# Tuning an antibody Fv against PTS cellobiose transporter subunit IIA

The target, PTS cellobiose transporter subunit IIA: MNYQDKILKVIIHAGNAKSHIYEALHCAKKGDFKKCDEYMESANEEILEAQKIQTSLINKDAEGKNVEISMLLIHSQDHLMTCLSERNLVKEIIDLRKELKLNK

The starting Fv, numbered sequentially along each chain: VH: EVQLVQSGAEVKKPGASVKVSCKASGYTITNYILHWVRQAPGQGLEWIGYILLLLDMTTYRRKFQGRVTMTADTSTSTVYMELSSLRSEDTAVYYCAREDLASLEKSIDYWGQGTLVTVSS VL: DVQVTQSPSSLSASVGDRVTITCRSSQSFSEDDDDNYVSWYLHKPGKAPQLLIYENSNRASGVPDRFSGSGSGTDFTLTISSLQPEDFATYYCQQDLDSRITFGQGTKVEIK

This is the structural model for those sequences.
């Protein structure tokens, strides 16, 4: 897998994860927490794949010649980081909705 | 040098819970995937799930969903696996096992020594 | 779910024999399915499993040259070119798909 393919895969995996995160939130709003959890699991799988690729790029830079910094590489980082932030917040919102259902 | 040192053998009754610990040294547990794998007598290796603190993630094999919980204490560099509602079929040696997060290798590089959990009436 | 099948489930061999163990993974739809990687582990009773081969063909640190791995796609092979007394053990292949691990059922190599 070449360098540019790795960058593109990070963007794709982060985008897929974000899509799954908001599907999970939609399911939580409807009270379907089984589907909600399934979507969050799928999001975590996508995030892990993106993180593995990102960490691989960092390790290769540390071991050999510089990995060229490009706007596409920077863009892939903002997709992954915003996806992680959104996942964490949506997880808290889902937990809140579960707690509210228990109190009713 | 990387080491994974697990807690000692346990004997439990059906319906109880067990919590196995895995103390890591020689690396930072936050940045590595830690798997749990078991082997029942006369059986092969069976993956249970993993914990990855960097991403605040746990993933369990569906067979164990609802019965297993994985946690960590970073101050002691220790990961825990708790298995509840024990049955005789849960009698096995339980291993913790490390995977490098950068690993496009997708392999486990270090294993704990194993913890025998025996479930008997 | 990916299924991983090893062949044979057991074998008997003598010191000095060439031993070949195969591992076949079922294909499930995946955007990265041309990057299937297999690892091989040696496991003796009372000891933790030991990594032998990673990424299909790379020997782990300290693993003797008599161990080699090959294969691609869905078919993978571990070869022991000249079996030694310490090689009598159970061997497992392992595949990681979507960050979930699947082990083969194991191949027990016994002394004849």
């Amino acid at each position: 897998m070449n360098y540019q393919d790795k960058i593109l895969k990070v963007i794709i995996h982060a985008g897929n994860a974000k899509s799954h995160i908001y599907e999970a939130l939609h399911c939580a709003k409807k009270g379907d927490f089984k589907k909600c959890d399934e979507y969050m699991e799928s999001a975590n799988e996508e995030i892990l794949e993106a993180q593995k690729i990102q960490t691989s790029l960092i390790n290769k830079d540390a071991e050999g010649k510089n990995v060229e910094i490009s706007m596409l590489l920077i863009h892939s980082q903002d997709h992954l980081m915003t996806c992680l932030s959104e996942r964490n917040l949506v997880k808290e919102i889902i937990d809140l909705r579960k707690e509210l259902k228990l109190n009713k | 040098e990387v080491q994974l040192v697990q807690s000692g053998a346990e004997v439990k009754k059906p319906g109880a819970s067990v919590k196995v610990s895995c103390k890591a040294s020689g690396y930072t547990i936050t940045n590595y995937i830690l798997h749990w794998v078991r082997q029942a007598p006369g059986q092969g290796l069976e993956w249970i799930g993993y914990i990855l603190l960097l991403l605040d993630m746990t993933t369990y094999r569906r067979k164990f969903q609802g019965r297993v919980t994985m946690t960590a204490d970073t101050s002691t560099s220790t990961v825990y696996m708790e298995l509840s509602s024990l049955r005789s079929e849960d009698t096995a040696v339980y291993y913790c096992a490390r995977e490098d997060l950068a690993s496009l290798e997708k392999s486990i590089d270090y294993w704990g020594q194993g913890t025998l959990v025996t479930v008997s009436s | 779910d990916v299924q991983v099948t090893q062949s044979p489930s057991s074998l008997s061999a003598s010191v000095g024999d060439r031993v070949t163990i195969t591992c076949r993974s079922s294909q499930s739809f995946s955007e990265d399915d041309d990057d299937n990687y297999v690892s091989w582990y040696l496991h003796k009773p009372g000891k933790a499993p030991q990594l032998l081969i990673y990424e299909n063909s790379n020997r782990a640190s300290g693993v003797p040259d008599r161990f080699s791995g090959s294969g691609s796609g869905t078919d993978f092979t571990l070869t022991i070119s000249s079996l030694q007394p310490e090689d009598f053990a159970t061997y497992y292949c392992q595949q990681d798909l979507d960050s979930r691990i699947t082990f083969g059922q194991g191949t027990k190599v016994e002394i004849k």

All structures and binding outcomes here are computational predictions, not laboratory observations.

## 1. VH A102K with VL E31H and R100H

Predicted binding was much weaker with these changes. In the starting design, the first baseline, VH Ala102 rested against target Thr55, VL Arg100 formed salt bridges with target Glu41 and Glu45, and VL Glu31 had no steady partner. The variant could not be placed reliably. Swapping arginine for a shorter, mostly neutral histidine probably cost those bridges, though the lysine may also have been too bulky.

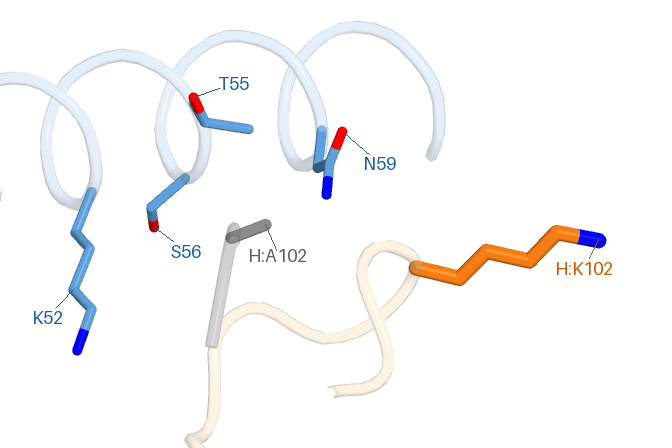
VH A102K overlaid on the baseline pose near target Lys52, Thr55, Ser56 and Asn59, with the old side chain gray, the new one orange and target residues blue. Only one of the repeated predictions is pictured each time, with dashes for its possible hydrogen bonds; some don't hold up in repeat predictions, and the text doesn't count them.

## 2. VL E31S and V38L

This pair left predicted binding about the same. Neither CDR-L1 position held a steady target contact before or after. VH Leu101 picked up packing against target Lys52, but the starting design remained the baseline.

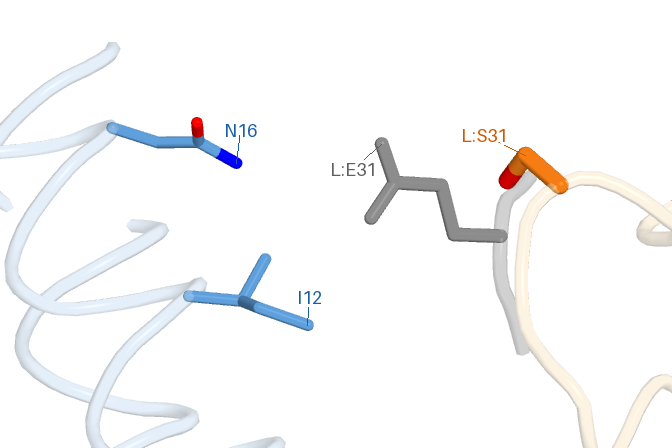
VL E31S with target Ile12 and Asn16.

## 3. VH L55G and L104N with VL D96L

By the model, this variant was far less likely to bind. VH Leu55 had nestled against target Leu48, Gln51 and Leu84, VH Leu104 had leaned on target Ser56, and VL Asp96 had paired with target Lys52. No dependable pose emerged, plausibly because hydrophobic bulk and a salt bridge were removed together.

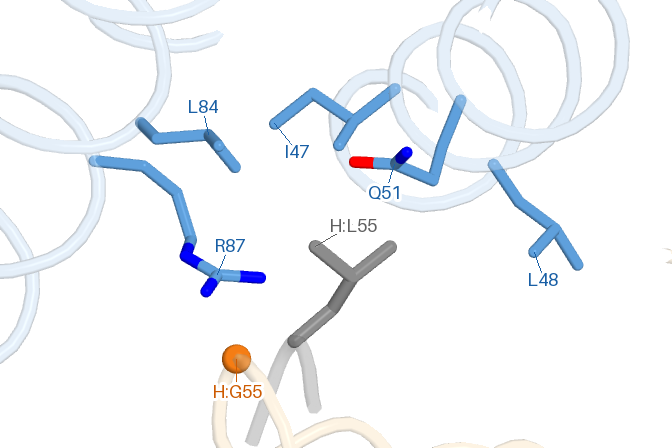
VH L55G overlaid on the baseline pose near target Leu48, Gln51, Leu84 and Arg87.

## 4. VH K106Y with VL E31Y

The two tyrosines made a much poorer predicted binder. VH Lys106 had only grazed target Glu49, and VL Glu31 had no steady contact. With the variant's pose uncertain, such sparse contacts did not explain so large a drop.

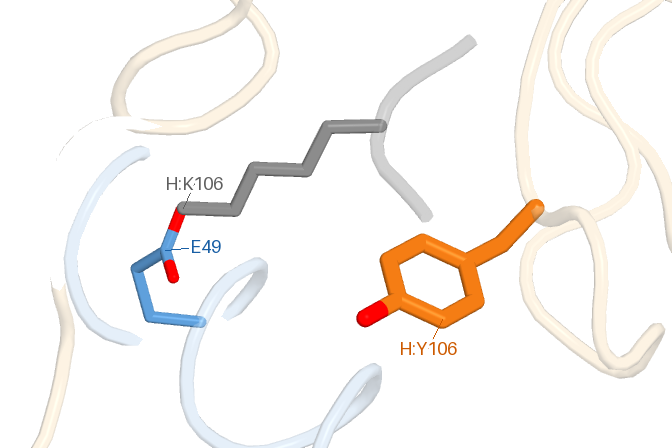
VH K106Y overlaid on the baseline pose beside target Glu49.

## 5. VH L55I with VL D32S and D98K

The modelled interface improved, and this variant became the baseline. VL Asp98 had sat close to the like charge of target Glu45. Lysine instead lay along target Glu45 and Glu49 and formed a salt bridge with Glu46. That charge reversal is an appealing explanation, although it was never tested alone.

VH Ile55 retained the leucine's contacts except with target Leu48, while VL Ser32 gave up a faint touch on target Lys9. Elsewhere, VH Met57 reached target Ile47, VH Leu101 reached target Lys52, and VH Leu104 left target Ser56.

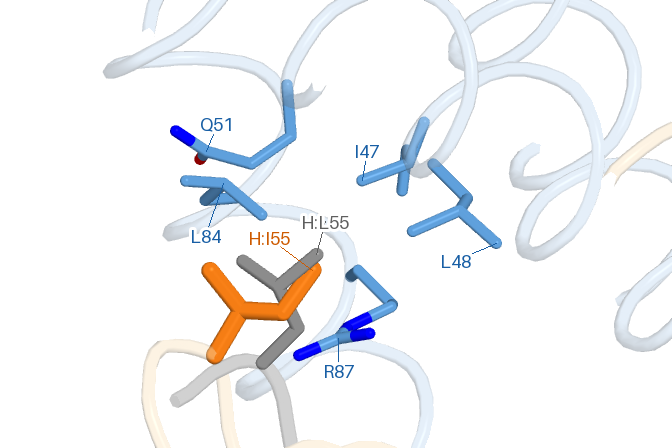
VH L55I among target Ile47, Leu48, Gln51, Leu84 and Arg87.

## 6. VH I55T with VL D33E and S99Y

Together, these changes were expected to hurt. In the baseline, VH Ile55 packed against target Gln51 and Leu84, while VL Asp33 and Ser99 hydrogen-bonded to target His13 and Lys52, respectively. Threonine offers less hydrophobic surface and tyrosine needs much more room than serine, but without a trustworthy pose the cause stayed open.

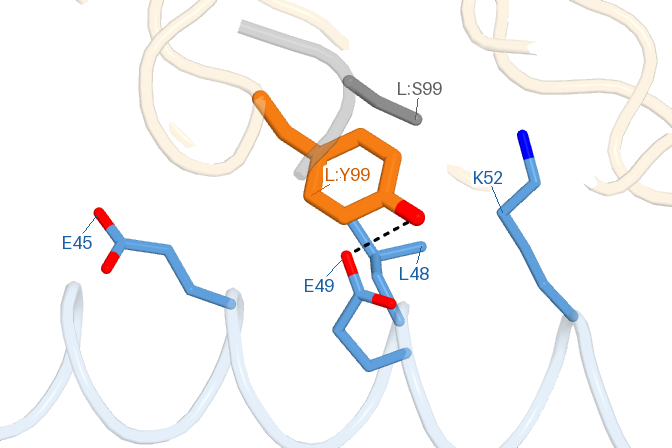
VL S99Y with target Glu45, Leu48, Glu49 and Lys52.

## 7. VH I55Q

This single change weakened predicted binding. Glutamine still lay against target Gln51 and Leu84, but the position's backbone hydrogen bond to target Arg87 disappeared. A polar amide is probably a poorer neighbor for target Leu84 than a branched hydrocarbon, and it may have shifted the loop.

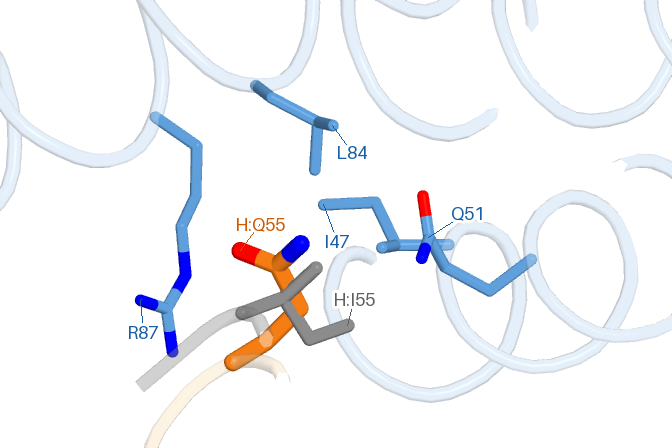
VH I55Q with target Ile47, Gln51, Leu84 and Arg87.

## 8. VL D33Q

The variant was about as likely to bind as the baseline, by the model, and was not kept. Aspartate's hydrogen bond to target His13 gave way to a glancing contact between glutamine and target Lys9, suggesting that the bond contributed little.

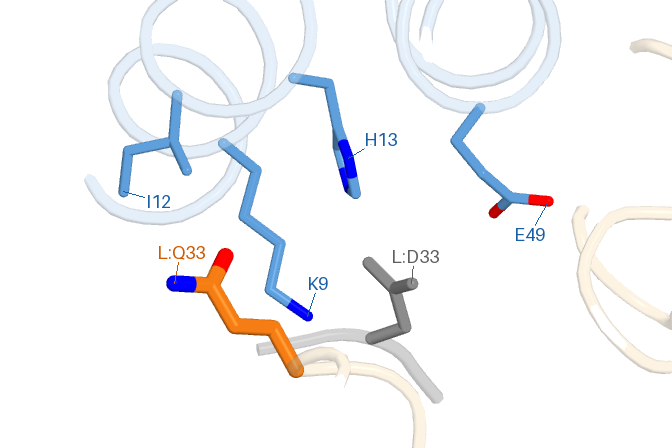
VL D33Q near target Lys9, Ile12, His13 and Glu49.

## 9. VH E99D with VL D34G

Here the modelled interface deteriorated. VH Glu99 had formed a salt bridge with target Lys52, whereas aspartate, equally charged but one carbon shorter, made no steady contact. The VL glycine lost only light touches on target Met1 and Lys9, and VH Leu104 gained packing against target Lys52. Lost reach at VH 99 seems the likelier cause, though the changes were not separated.

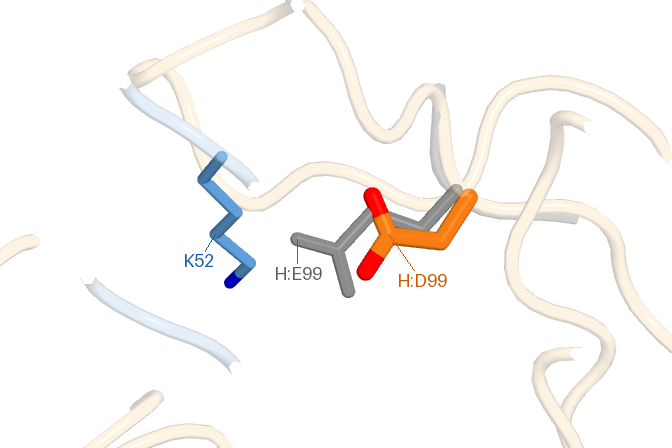
VH E99D beside target Lys52.

## 10. VH L54K with VL S32G and I101L

The result was a better predicted binder, and all three changes were carried forward. VH Lys54 packed against target Gln51 as leucine had, something lysine's long hydrocarbon stem allows. Neither VL position held a steady contact before or after. VH Leu101 gained packing against target Gln51, but the contacts did not reveal which change mattered.

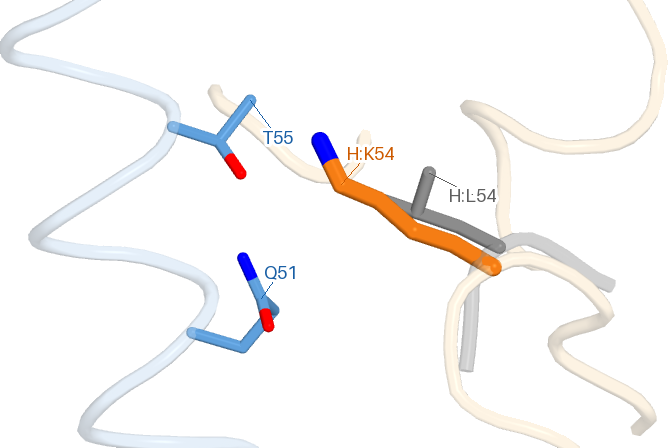
VH L54K with target Gln51 and Thr55.

## 11. VH K54A and A102V with VL S99M

Predicted binding became far weaker. VH Lys54 had rested on target Gln51, VH Ala102 had fitted against target Thr55 and Asn59, and VL Ser99 had hydrogen-bonded to target Lys52. The model found no convincing placement. Trimming the lysine may have cost packing, while enlarging either small residue may have crowded the helix.

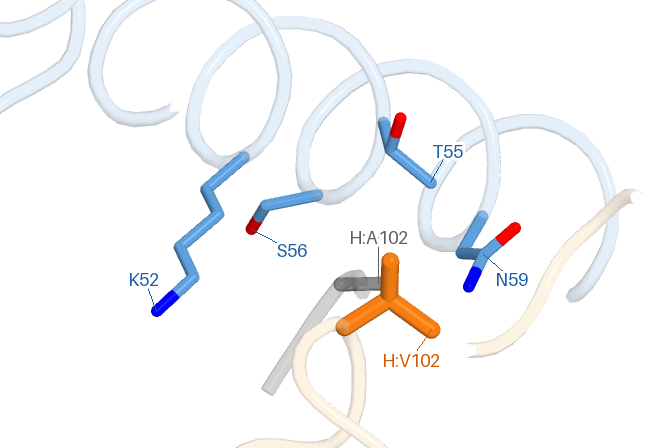
VH A102V overlaid on the baseline pose near target Lys52, Thr55, Ser56 and Asn59.

## 12. VH I55Q, L101E and A102H

This combination was expected to hurt badly. Glutamine at VH 55, beside target Leu84, had already been unfavorable alone. VH Leu101 had spread across target Gln51, Lys52 and Thr55, with VH Ala102 tucked in next door. Adding a charge and a ring there plausibly disrupted that packing, though the new pose was too uncertain to tell.

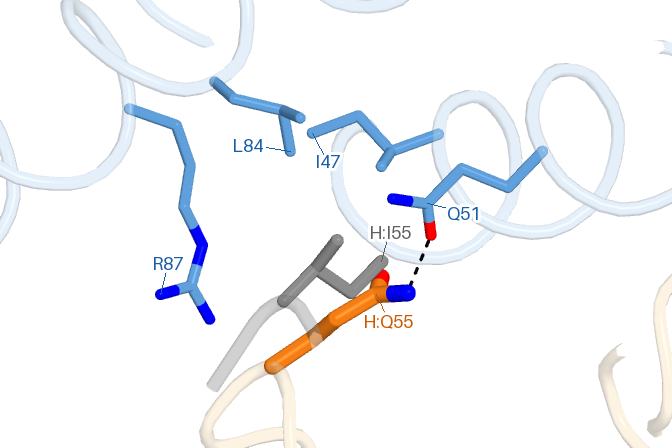
VH I55Q near target Ile47, Gln51, Leu84 and Arg87.

## 13. VL S99G

Predicted binding grew stronger with this change, which joined the baseline. Serine's hydrogen bond to target Lys52 vanished, and glycine merely brushed target Leu48. Contacts also shifted in CDR-H2: VH Met57 added packing against target Leu48 and Arg87, VH Lys54 traded target Gln51 for a hydrogen bond to target Thr55, and VH Ile55 lost its backbone bond to target Arg87. Glycine's small size or flexibility may have let the Fv settle more favorably.

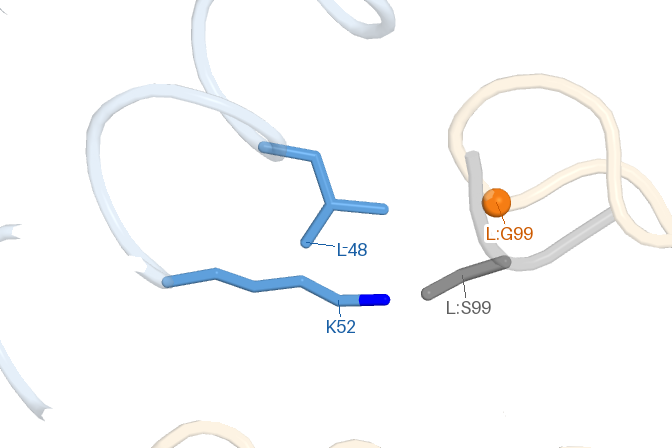
VL S99G with target Leu48 and Lys52.

## 14. VH I33A, M57W and T59H

The model judged this variant much less likely to bind. VH Ile33 had covered target Leu48, VH Met57 had lain among target Asn44, Ile47, Leu48 and Arg87, and VH Thr59 had hydrogen-bonded to target Asn44. No reliable pose remained. Alanine may have left a gap, and rigid rings may not have fitted where methionine and threonine did.

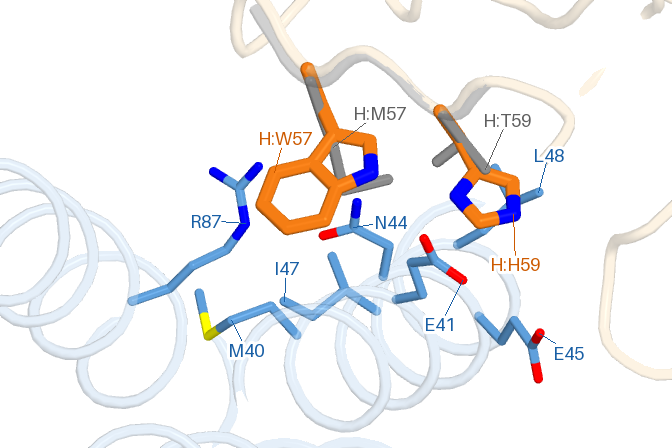
VH M57W and T59H overlaid on the baseline pose near target Asn44, Ile47, Leu48 and Arg87.

## 15. VH L34M with VL N56V

With this pair the modelled interface improved, and both changes were kept. Neither position made steady target contact before or after, yet VH Asp100, Leu101 and Ser103 gained backbone hydrogen bonds to target Lys52. The effect was presumably indirect, perhaps through the shape of CDR-H3, and could not be assigned to either change.

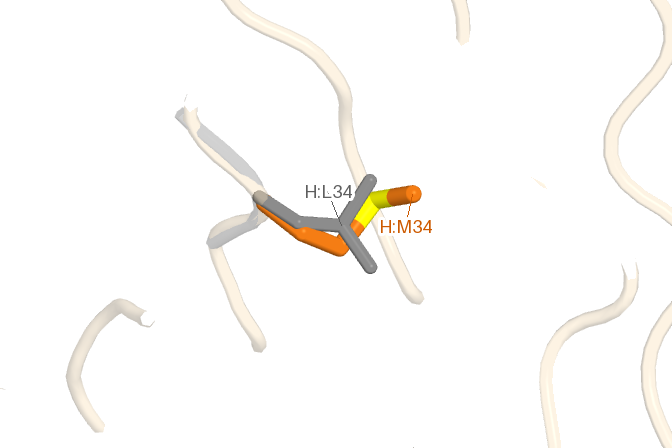
VH L34M, with no target residue close enough to draw.

## What the predictions favor

Variant 15 was the best design overall, with far stronger predicted binding than the start. It carried VH L34M, L54K and L55I, and VL D32G, N56V, D98K, S99G and I101L.

Final sequence: VH: EVQLVQSGAEVKKPGASVKVSCKASGYTITNYIMHWVRQAPGQGLEWIGYILLKIDMTTYRRKFQGRVTMTADTSTSTVYMELSSLRSEDTAVYYCAREDLASLEKSIDYWGQGTLVTVSS VL: DVQVTQSPSSLSASVGDRVTITCRSSQSFSEGDDDNYVSWYLHKPGKAPQLLIYEVSNRASGVPDRFSGSGSGTDFTLTISSLQPEDFATYYCQQDLKGRLTFGQGTKVEIK

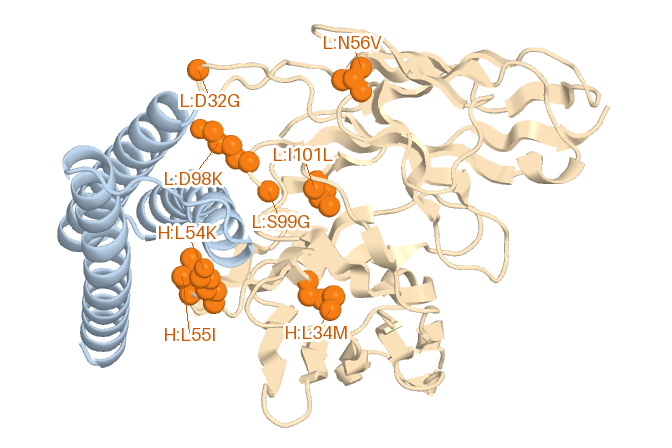
The final complex, with the target pale blue, the binder pale orange and side chains that differ from the start as orange spheres.

The predictions favor hydrophobic cover for target Leu48 and Leu84, supplied by VH Ile33, Tyr50, Ile55 and Met57, with VH Thr58 and Thr59 hydrogen-bonding to target Asn44 alongside. Around target Lys52, they favor a full-length glutamate at VH 99, leucines at VH 101 and 104, and CDR-H3 backbone hydrogen bonds. The target's acidic stretch of Glu41, Glu45, Glu46 and Glu49 suits long, positive side chains at VL 98, VL 100 and VH 106. At VL 99, glycine is preferred even over a hydrogen-bonding serine.

The clearest thing to avoid is polar glutamine at VH 55. Less certainly, since these changes came in combinations, the predictions also argue against shortening VH Glu99, removing positive charge opposite the acidic stretch, and adding bulk at VH 57, VH 102 or VL 99.